# Nanobody variants against a Phascolarctobacterium DUF3783 protein

The surface covered by this nanobody was a helix and a neighbouring strand on a DUF3783 domain-containing protein from Phascolarctobacterium. The helix presented a hydrophobic patch of leucine and methionine, the strand offered backbone hydrogen bonds, and basic side chains lay around both.

Target sequence: MQKIILAYNFTPERLQALKLICMMLRTQLRAVTREELLQPVGYLAGLPEVASVSEAYSGDEGQEEMLLMCGFSRQDLDRLLAAIKKGKLRQVALKAMLTPTNCTWSGLQLLQELSQEHAYMHGKNAGK

Starting nanobody: EVQLVESGGGLVQPGGSLRLSCAASGFTYIVQIYGWFRQAPGQEREFVALIRLDDDNRDYEDSAKGRFTISRDNAKNTVYLQMNSLKPEDTGVYFCAAEAQIDFRNTYEYYWGQGTQVTVSS

Co-folded model of the target and the binder:
Amino acid sequence: MQKIILAYNFTPERLQALKLICMMLRTQLRAVTREELLQPVGYLAGLPEVASVSEAYSGDEGQEEMLLMCGFSRQDLDRLLAAIKKGKLRQVALKAMLTPTNCTWSGLQLLQELSQEHAYMHGKNAGK
Amino acid sequence: EVQLVESGGGLVQPGGSLRLSCAASGFTYIVQIYGWFRQAPGQEREFVALIRLDDDNRDYEDSAKGRFTISRDNAKNTVYLQMNSLKPEDTGVYFCAAEAQIDFRNTYEYYWGQGTQVTVSS
């Protein structure tokens, strides 16, 4: 599959920093809109076997920044992570690879799953 | 078929100036950003400058600020990099790059030229 990054909930300034990284890595970028949060992430990534949905999202959940890396090799991932840390972004809390398991999930579902995992790991460290 | 063709490189003494050009052709999509990158032998490609075409916003890497200026000519589909006060560490192959929006769903694709050599040496 073609290598692409799906970006969720980036502000214009942070999206511009991400675009620079994608340019350096020669990686296609899709800036996913809030109305598209119900779309399966595999559909947005261009998997022909994953169908779109007709319903537009109008809610206010799933606000955190997220990157979904699609078609990335291990080397691609390492280069991306280094570029994020070196550049203006510094970090993006929610990051995932596209997998056969998650490709049919909506972006909203993925955001909620990753946000819960991220909060758990940070909260766990505070008690010990 | 999109093509980016750099020109204007050459040999120049420290403190000198060069003006690079990047001629763009074959677009079926509207270019959103032009950028310049450079690569010294044995090094990774480094960001130098970019210009956003929707608002003319410009950004430079730290060592280029005050010395380099990115500009464009929309009528000729050409972007320029004016390089002043050149230093030996500016030596490398300079690449033009472009970002185009390829659909109304905010999908961006990236294009690169073949590069032009800049050598700063006494």
């Amino acid at each position: 599959m073609q290598k692409i990054i799906l970006a969720y909930n980036f502000t214009p300034e942070r999206l511009q920093a991400l675009k620079l990284i994608c340019m350096m890595l020669r990686t296609q970028l899709r800036a996913v809109t809030r109305e598209e949060l119900l779309q399966p992430v595999g559909y947005l990534a261009g998997l022909p076997e994953v169908a779109s949905v007709s319903e537009a999202y109008s809610g206010d959940e799933g606000q955190e920044e997220m990157l979904l890396m699609c078609g990335f090799s291990r080397q691609d991932l390492d280069r991306l992570l280094a570029a994020i840390k070196k550049g203006k972004l510094r970090q993006v809390a929610l990051k995932a690879m596209l997998t056969p398991t998650n490709c049919t999930w909506s972006g909203l579902q993925l955001l909620q799953e990753l946000s819960q995992e991220h909060a758990y790991m940070h909260g766990k460290n505070a008690g010990k | 078929e999109v093509q980016l063709v750099e020109s204007g490189g050459g040999l120049v003494q420290p403190g000198g100036s060069l003006r690079l050009s990047c001629a763009a052709s074959g677009f079926t999509y509207i270019v959103q950003i032009y950028g310049w990158f450079r690569q010294a032998p044995g090094q990774e490609r480094e960001f130098v400058a970019l210009i956003r075409l929707d608002d003319d916003n410009r950004d430079y890497e730290d060592s280029a600020k005050g010395r380099f200026t990115i500009s464009r000519d929309n009528a000729k589909n050409t972007v320029y990099l004016q390089m002043n006060s050149l230093k030996p560490e500016d030596t490398g192959v300079y690449f033009c790059a472009a970002e185009a929006q390829i659909d109304f769903r905010n999908t961006y694709e990236y294009y690169w030229g073949q590069g032009t050599q800049v050598t700063v040496s006494s």

Residues are numbered sequentially along each chain, without an antibody scheme. All structures and changes in binding described here were computed from modelled interfaces, and none was measured.

At the start, the binder's framework residues Phe37, Phe47 and Trp112 covered the target's Leu20, Met23 and Met24. In CDR3, Asn106 and Tyr108 paired through their backbones with target Ala31 and Leu29, while binder Glu99 and Asp59 formed salt bridges with target Lys19 and Lys88. Each mutant was built on and compared with the baseline, the best design up to that point.

## 1. Tyr110→Gln

The CDR3 substitution Tyr110→Gln ranked higher than the start and became the baseline. Tyrosine had rested against target Cys22, Met23 and Thr27. Glutamine still touched Cys22 and Met23 and added a hydrogen bond to the Thr27 backbone, in the loop between helix and strand. That bond may explain the gain, although nearby packing also rearranged and binder Glu99 lost its salt bridge.

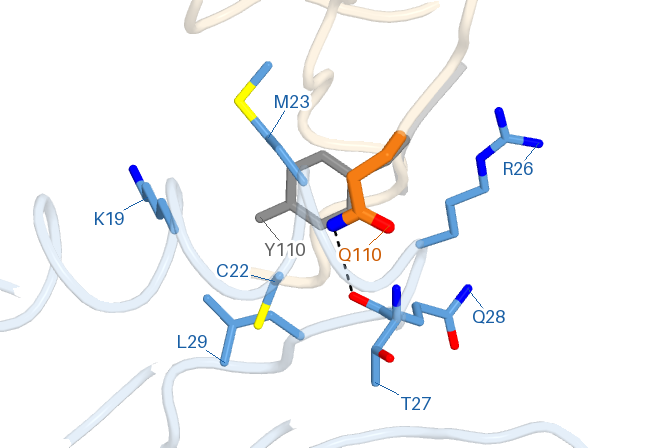
Tyr110→Gln near target Cys22, Met23 and Thr27, with the old side chain gray, the new one orange and target residues blue. Throughout, dashed lines are the polar contacts of just the one model drawn; some don't hold up in repeat predictions, and the text doesn't count them.

## 2. Gly35→Phe

With Gly35→Phe in CDR1, the mutant ranked higher and was carried forward. Glycine had only grazed target Met23, whereas the ring lay against both Leu20 and Met23, probably filling empty space over the hydrophobic patch. Binder Ile33 and Glu99 lost touch with Met23, but Ala97 regained it, and the Glu99 salt bridge returned.

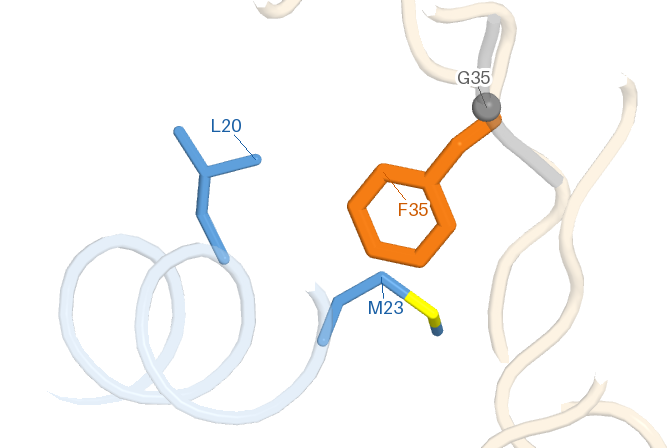
Gly35→Phe beside target Leu20 and Met23.

## 3. Phe104→Asp

Phe104→Asp in CDR3 ranked higher and joined the baseline. Neither side chain made a lasting contact with the target, so the contacts do not explain the gain. Trading a hydrophobic ring for a carboxylate may have suited a loop near a basic surface.

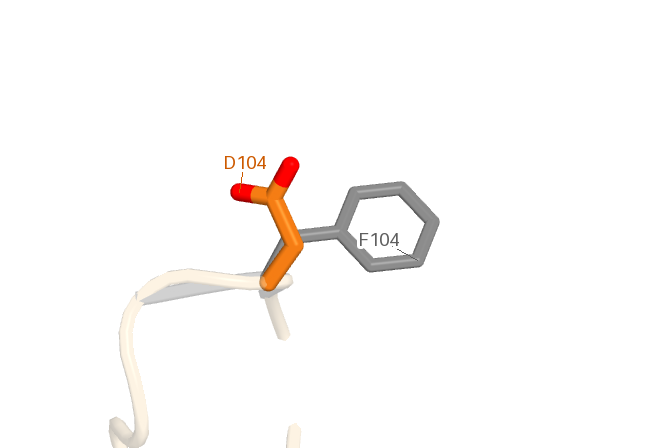
Phe104→Asp, with no target residue near enough to draw.

## 4. Glu99→Gln and Tyr108→Trp

Combining Glu99→Gln and Tyr108→Trp in CDR3 gave a mutant that ranked far lower, leaving the baseline unchanged. Gln99 exchanged the salt bridge with target Lys19 for a hydrogen bond to its backbone. Trp108 kept the tyrosine's contacts with target Lys19 and Leu29 and also reached Leu15 and Ala31. Losing the charge pair may have outweighed the extra packing, but the effects of the two substitutions could not be separated.

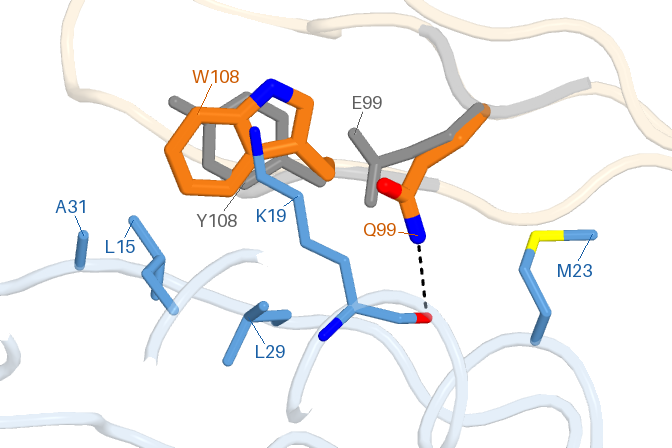
Glu99→Gln and Tyr108→Trp among target Leu15, Lys19, Met23, Leu29 and Ala31.

## 5. Gln110→Tyr

The reversion Gln110→Tyr ranked lower, so glutamine stayed. The ring touched target Lys19, Cys22 and Met23 but gave up both the packing and the hydrogen bond at Thr27. Binder Phe47 and Ala97 also lost their contacts with the helix. As in the first mutant, the site seemed to prefer an amide that could bond to the loop backbone.

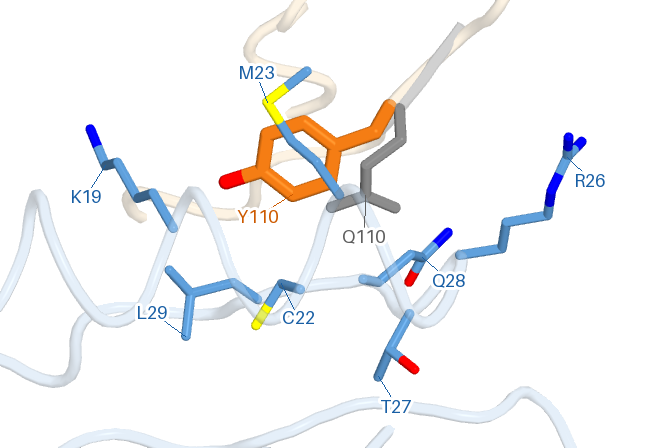
Gln110→Tyr near target Lys19, Cys22, Met23 and Thr27.

## 6. Arg52→Lys and Asn106→His

A mutant carrying Arg52→Lys in CDR2 and Asn106→His in CDR3 ranked lower and was set aside. In these models, arginine and lysine alike only brushed target Gln16. Histidine preserved the backbone pairing and packing with target Ala31, but lacked the additional hydrogen bond from the asparagine side chain to that backbone. A poorer fit beside the strand was plausible, though the lysine may have contributed.

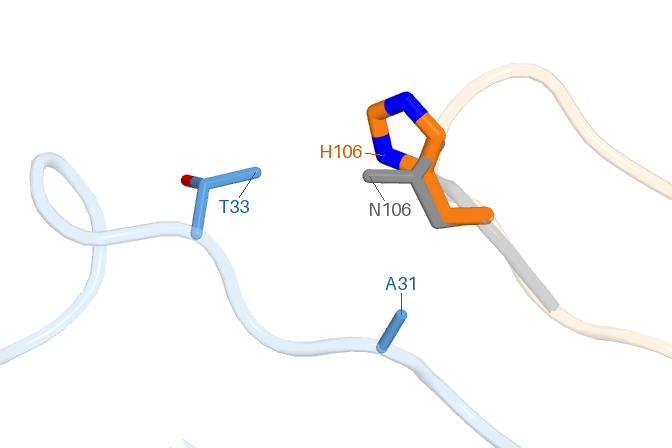
Asn106→His beside target Ala31 and Thr33.

## 7. Phe35→Ile

Phe35→Ile in CDR1 ranked far lower, and phenylalanine was retained. Isoleucine still met target Met23 but no longer reached Leu20, which also lost contact with binder Phe37 and Phe47. Hydrophobicity alone was apparently insufficient. Taken with the glycine result, this suggested that the position needed the reach of a ring to span both helix residues.

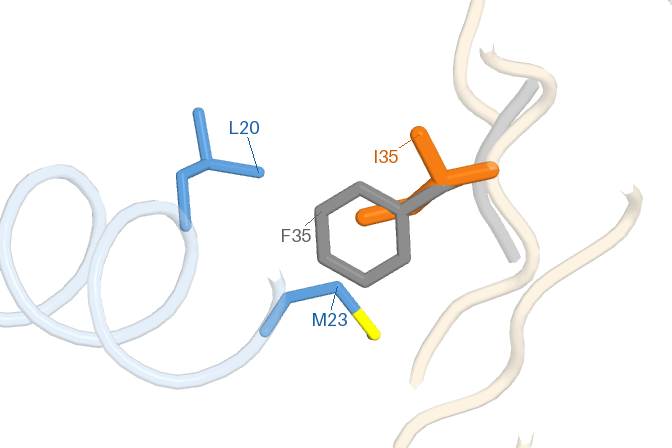
Phe35→Ile with target Leu20 and Met23.

## 8. Glu99→Trp and Tyr108→Glu

Together, Glu99→Trp and Tyr108→Glu ranked far lower, and neither was kept. Trp99 spread across target Lys19, Cys22, Met23 and Leu29, while Glu108 took over the salt bridge to Lys19. However, the tyrosine's packing and backbone bond to Leu29 disappeared, as did a hydrogen bond from the binder's Arg105 backbone to target Arg30. Relocating the charge pair apparently did not make up for poorer strand pairing, though neither substitution could be blamed alone.

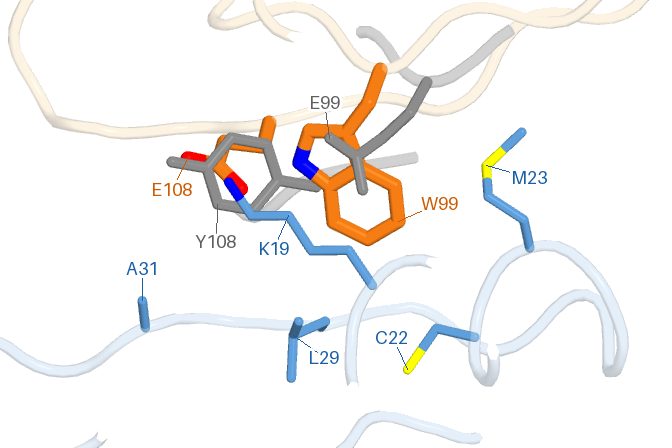
Glu99→Trp and Tyr108→Glu among target Lys19, Cys22, Met23, Leu29 and Ala31.

## 9. Asp103→Arg

The CDR3 charge reversal Asp103→Arg ranked far lower and was dropped. Neither residue held a stable contact with the target, but the neighbours changed: binder Arg105 left target Arg30, and binder Asp104 formed a salt bridge with it. The cost was presumably indirect, perhaps from an altered loop shape or added positive charge near a basic surface.

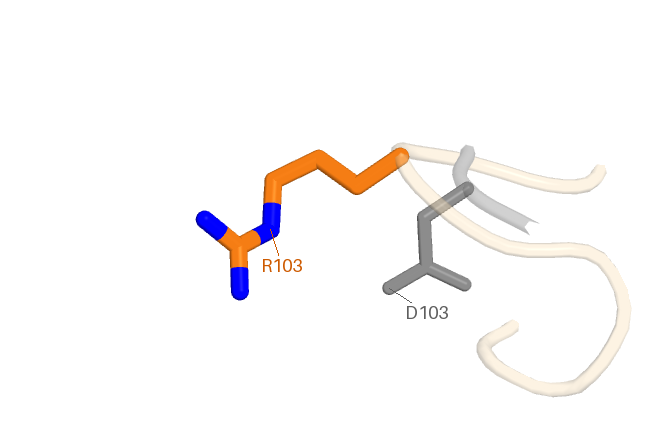
Asp103→Arg, with no target residue within drawing range.

## 10. Asn106→Asp and Gln110→Arg

With Asn106→Asp and Gln110→Arg in CDR3, the mutant ranked far lower and the baseline stood. The original amides had bonded to the backbone of target Ala31 and Thr27, at either end of the strand. The mutant could not be placed reliably on the target, so its contacts were unknown. Repulsion between the new arginine and target Arg26 was conceivable, but either substitution could have been responsible.

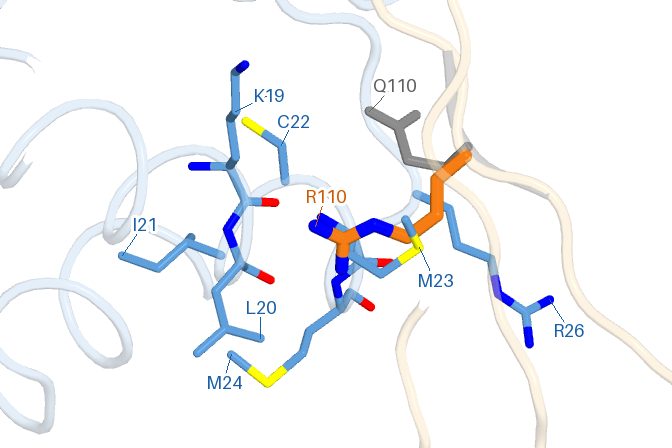
Gln110→Arg near target Cys22, Met23 and Arg26, with the mutant superimposed on the baseline's pose.

## 11. Ile30→Ser and Glu99→Asp

Pairing Ile30→Ser in CDR1 with Glu99→Asp in CDR3 ranked higher, and both entered the baseline. Binder position 30 made no persistent target contact before or after. Aspartate, one methylene shorter than glutamate, kept the packing and salt bridge with target Lys19. Binder Ile33, Leu50 and Gln110 gained contacts with target Lys19, Gln16 and Arg26, respectively, while binder Asn106 lost its side-chain hydrogen bond. The shorter acid may have let the surfaces settle closer, although the serine could also have helped.

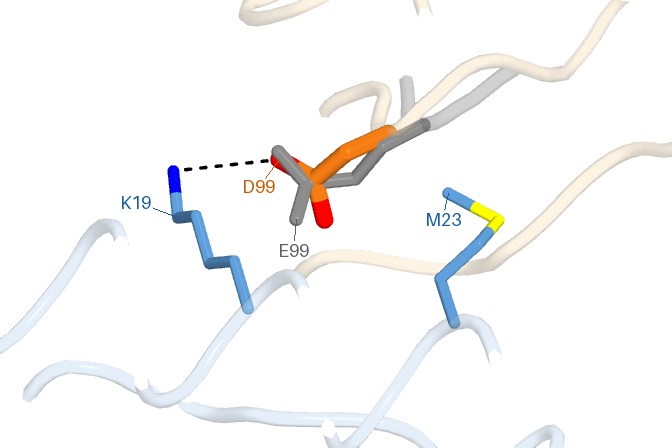
Glu99→Asp beside target Lys19 and Met23.

## 12. Gln110→Tyr

Repeated on the new baseline, Gln110→Tyr ranked far lower and was not adopted. Tyrosine lay against target Cys22, Met23 and Thr27, but lost the hydrogen bond to the Thr27 backbone and the recently gained packing on Arg26. The larger penalty may have reflected glutamine's fuller fit against the loop in this background.

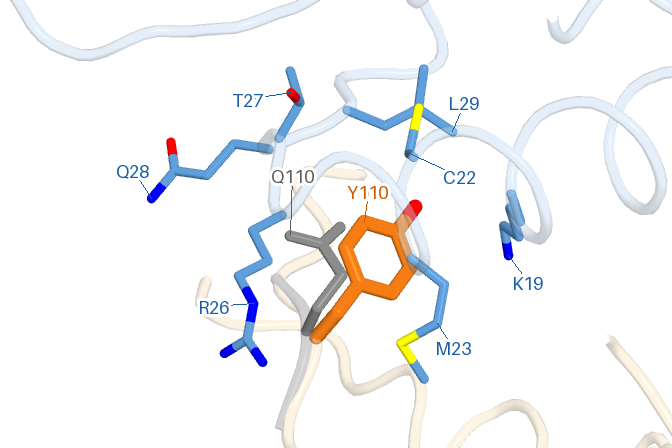
Gln110→Tyr near target Cys22, Met23, Arg26 and Thr27.

## 13. Leu50→Val

The mutant with Leu50→Val in CDR2 ranked lower, so leucine remained. Leucine had leaned on Gln16 of the target helix, which the shorter valine scarcely reached. Binder Ile33 picked up a contact with Gln16, but this apparently did not compensate.

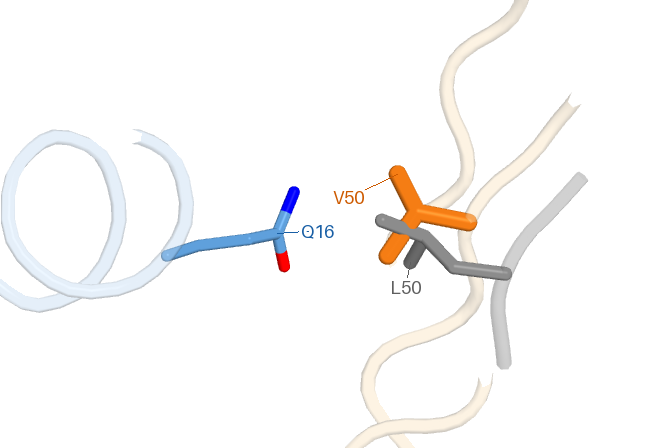
Leu50→Val beside target Gln16.

## 14. Asp59→Ala

Asp59→Ala in CDR2 ranked far lower and was discarded. Removing the carboxylate abolished the salt bridge with Lys88, in a target loop, and alanine found no stable partner. The nanobody also adopted a different pose, suggesting that this charge pair helped set its orientation.

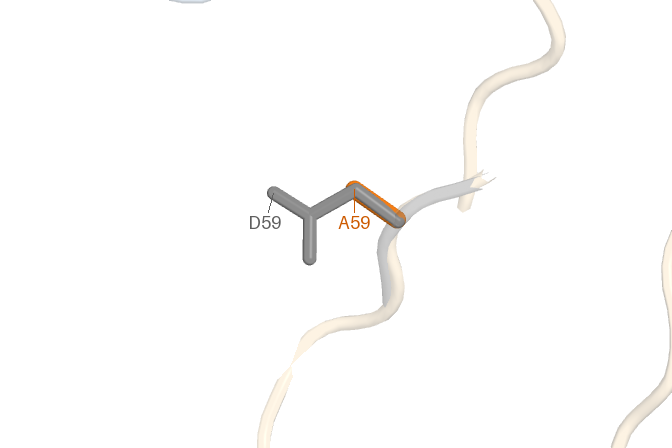
Asp59→Ala, with the baseline binder superimposed on the new pose and no target residue close enough to draw.

## 15. Asn106→Gln

Lengthening a CDR3 amide through Asn106→Gln ranked lower, and asparagine stayed. Backbone pairing with target Ala31 survived, but the packing against it was lost. Consistent with the earlier histidine mutant, a compact side chain seemed to fit this end of the strand better.

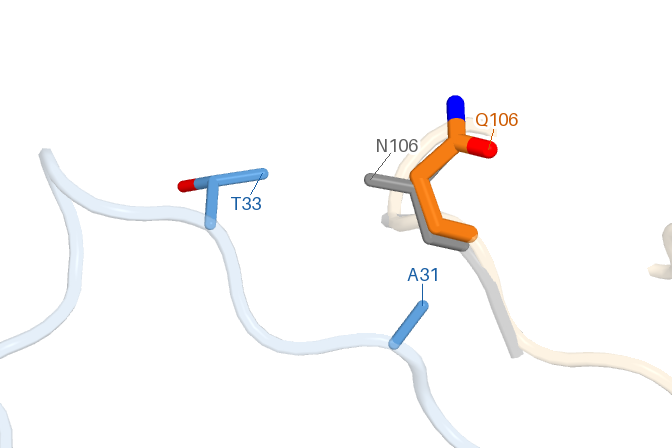
Asn106→Gln beside target Ala31 and Thr33.

## 16. Thr107→Phe

Thr107→Phe in CDR3 ranked far lower and left the baseline as it was. Threonine had only skimmed target Ile4, Gln28, Leu29 and Arg30, whereas phenylalanine pressed against them. The pose shifted, with binder Arg105 losing its packing on target Arg30 and binder Gln110 losing its packing on Arg26 and Thr27. The ring probably acted as a wedge, making contacts at its neighbours' expense.

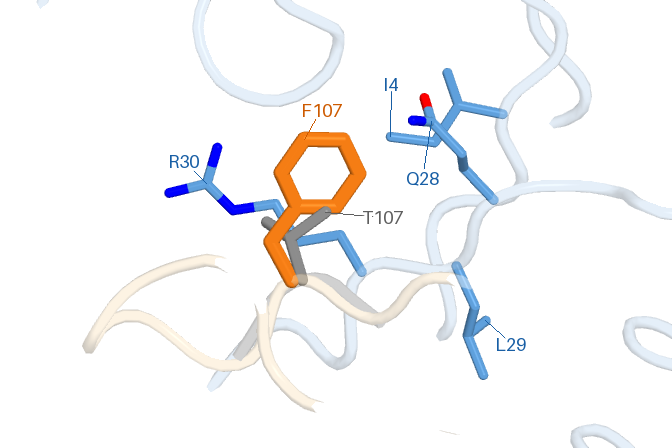
Thr107→Phe against target Ile4, Gln28, Leu29 and Arg30.

## The final design

The best design overall was mutant 11, which carried Ile30→Ser, Gly35→Phe, Glu99→Asp, Phe104→Asp and Tyr110→Gln. It ranked far higher than the start in predicted binding, and its interface was modelled with confidence.

Final nanobody: EVQLVESGGGLVQPGGSLRLSCAASGFTYSVQIYFWFRQAPGQEREFVALIRLDDDNRDYEDSAKGRFTISRDNAKNTVYLQMNSLKPEDTGVYFCAADAQIDDRNTYEQYWGQGTQVTVSS

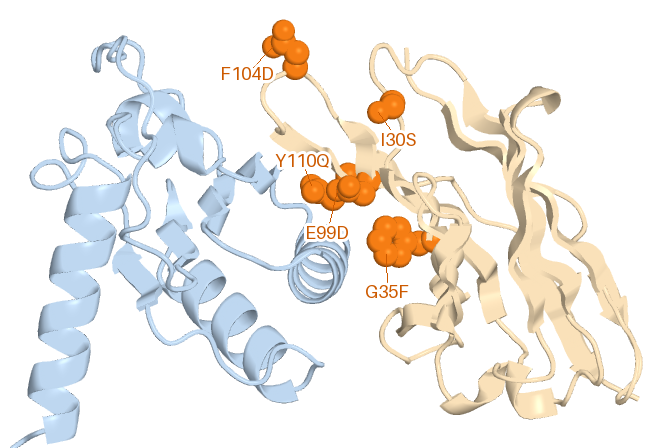
The final complex, with the target pale blue, the binder pale orange and side chains that differ from the start shown as orange spheres.

## What this target wants from a binder

The predictions favored aromatic cover over target Leu20, Met23 and Met24, supplied by binder Phe35, Phe37, Phe47 and Trp112, although only position 35 was varied. Around that core, they favored acids at binder positions 59 and 99, facing target Lys88 and Lys19, and a leucine at 50 long enough to reach target Gln16.

Along the target strand, the preferred designs kept backbone pairing through binder Asn106 and Tyr108, with a small threonine between them and Gln110 bonding to the backbone of target Thr27. Aspartate was also favored at binder positions 103 and 104, despite making no steady contact in the final design.

The models argued against glycine or isoleucine at binder position 35, aromatic rings at 107 or 110, longer side chains at 106, arginine at 103 and removal of the acid at 59. Added bulk was favored where it appeared to fill space over the helix, and disfavored where it came at the cost of existing salt bridges, backbone bonds or neighbouring packing.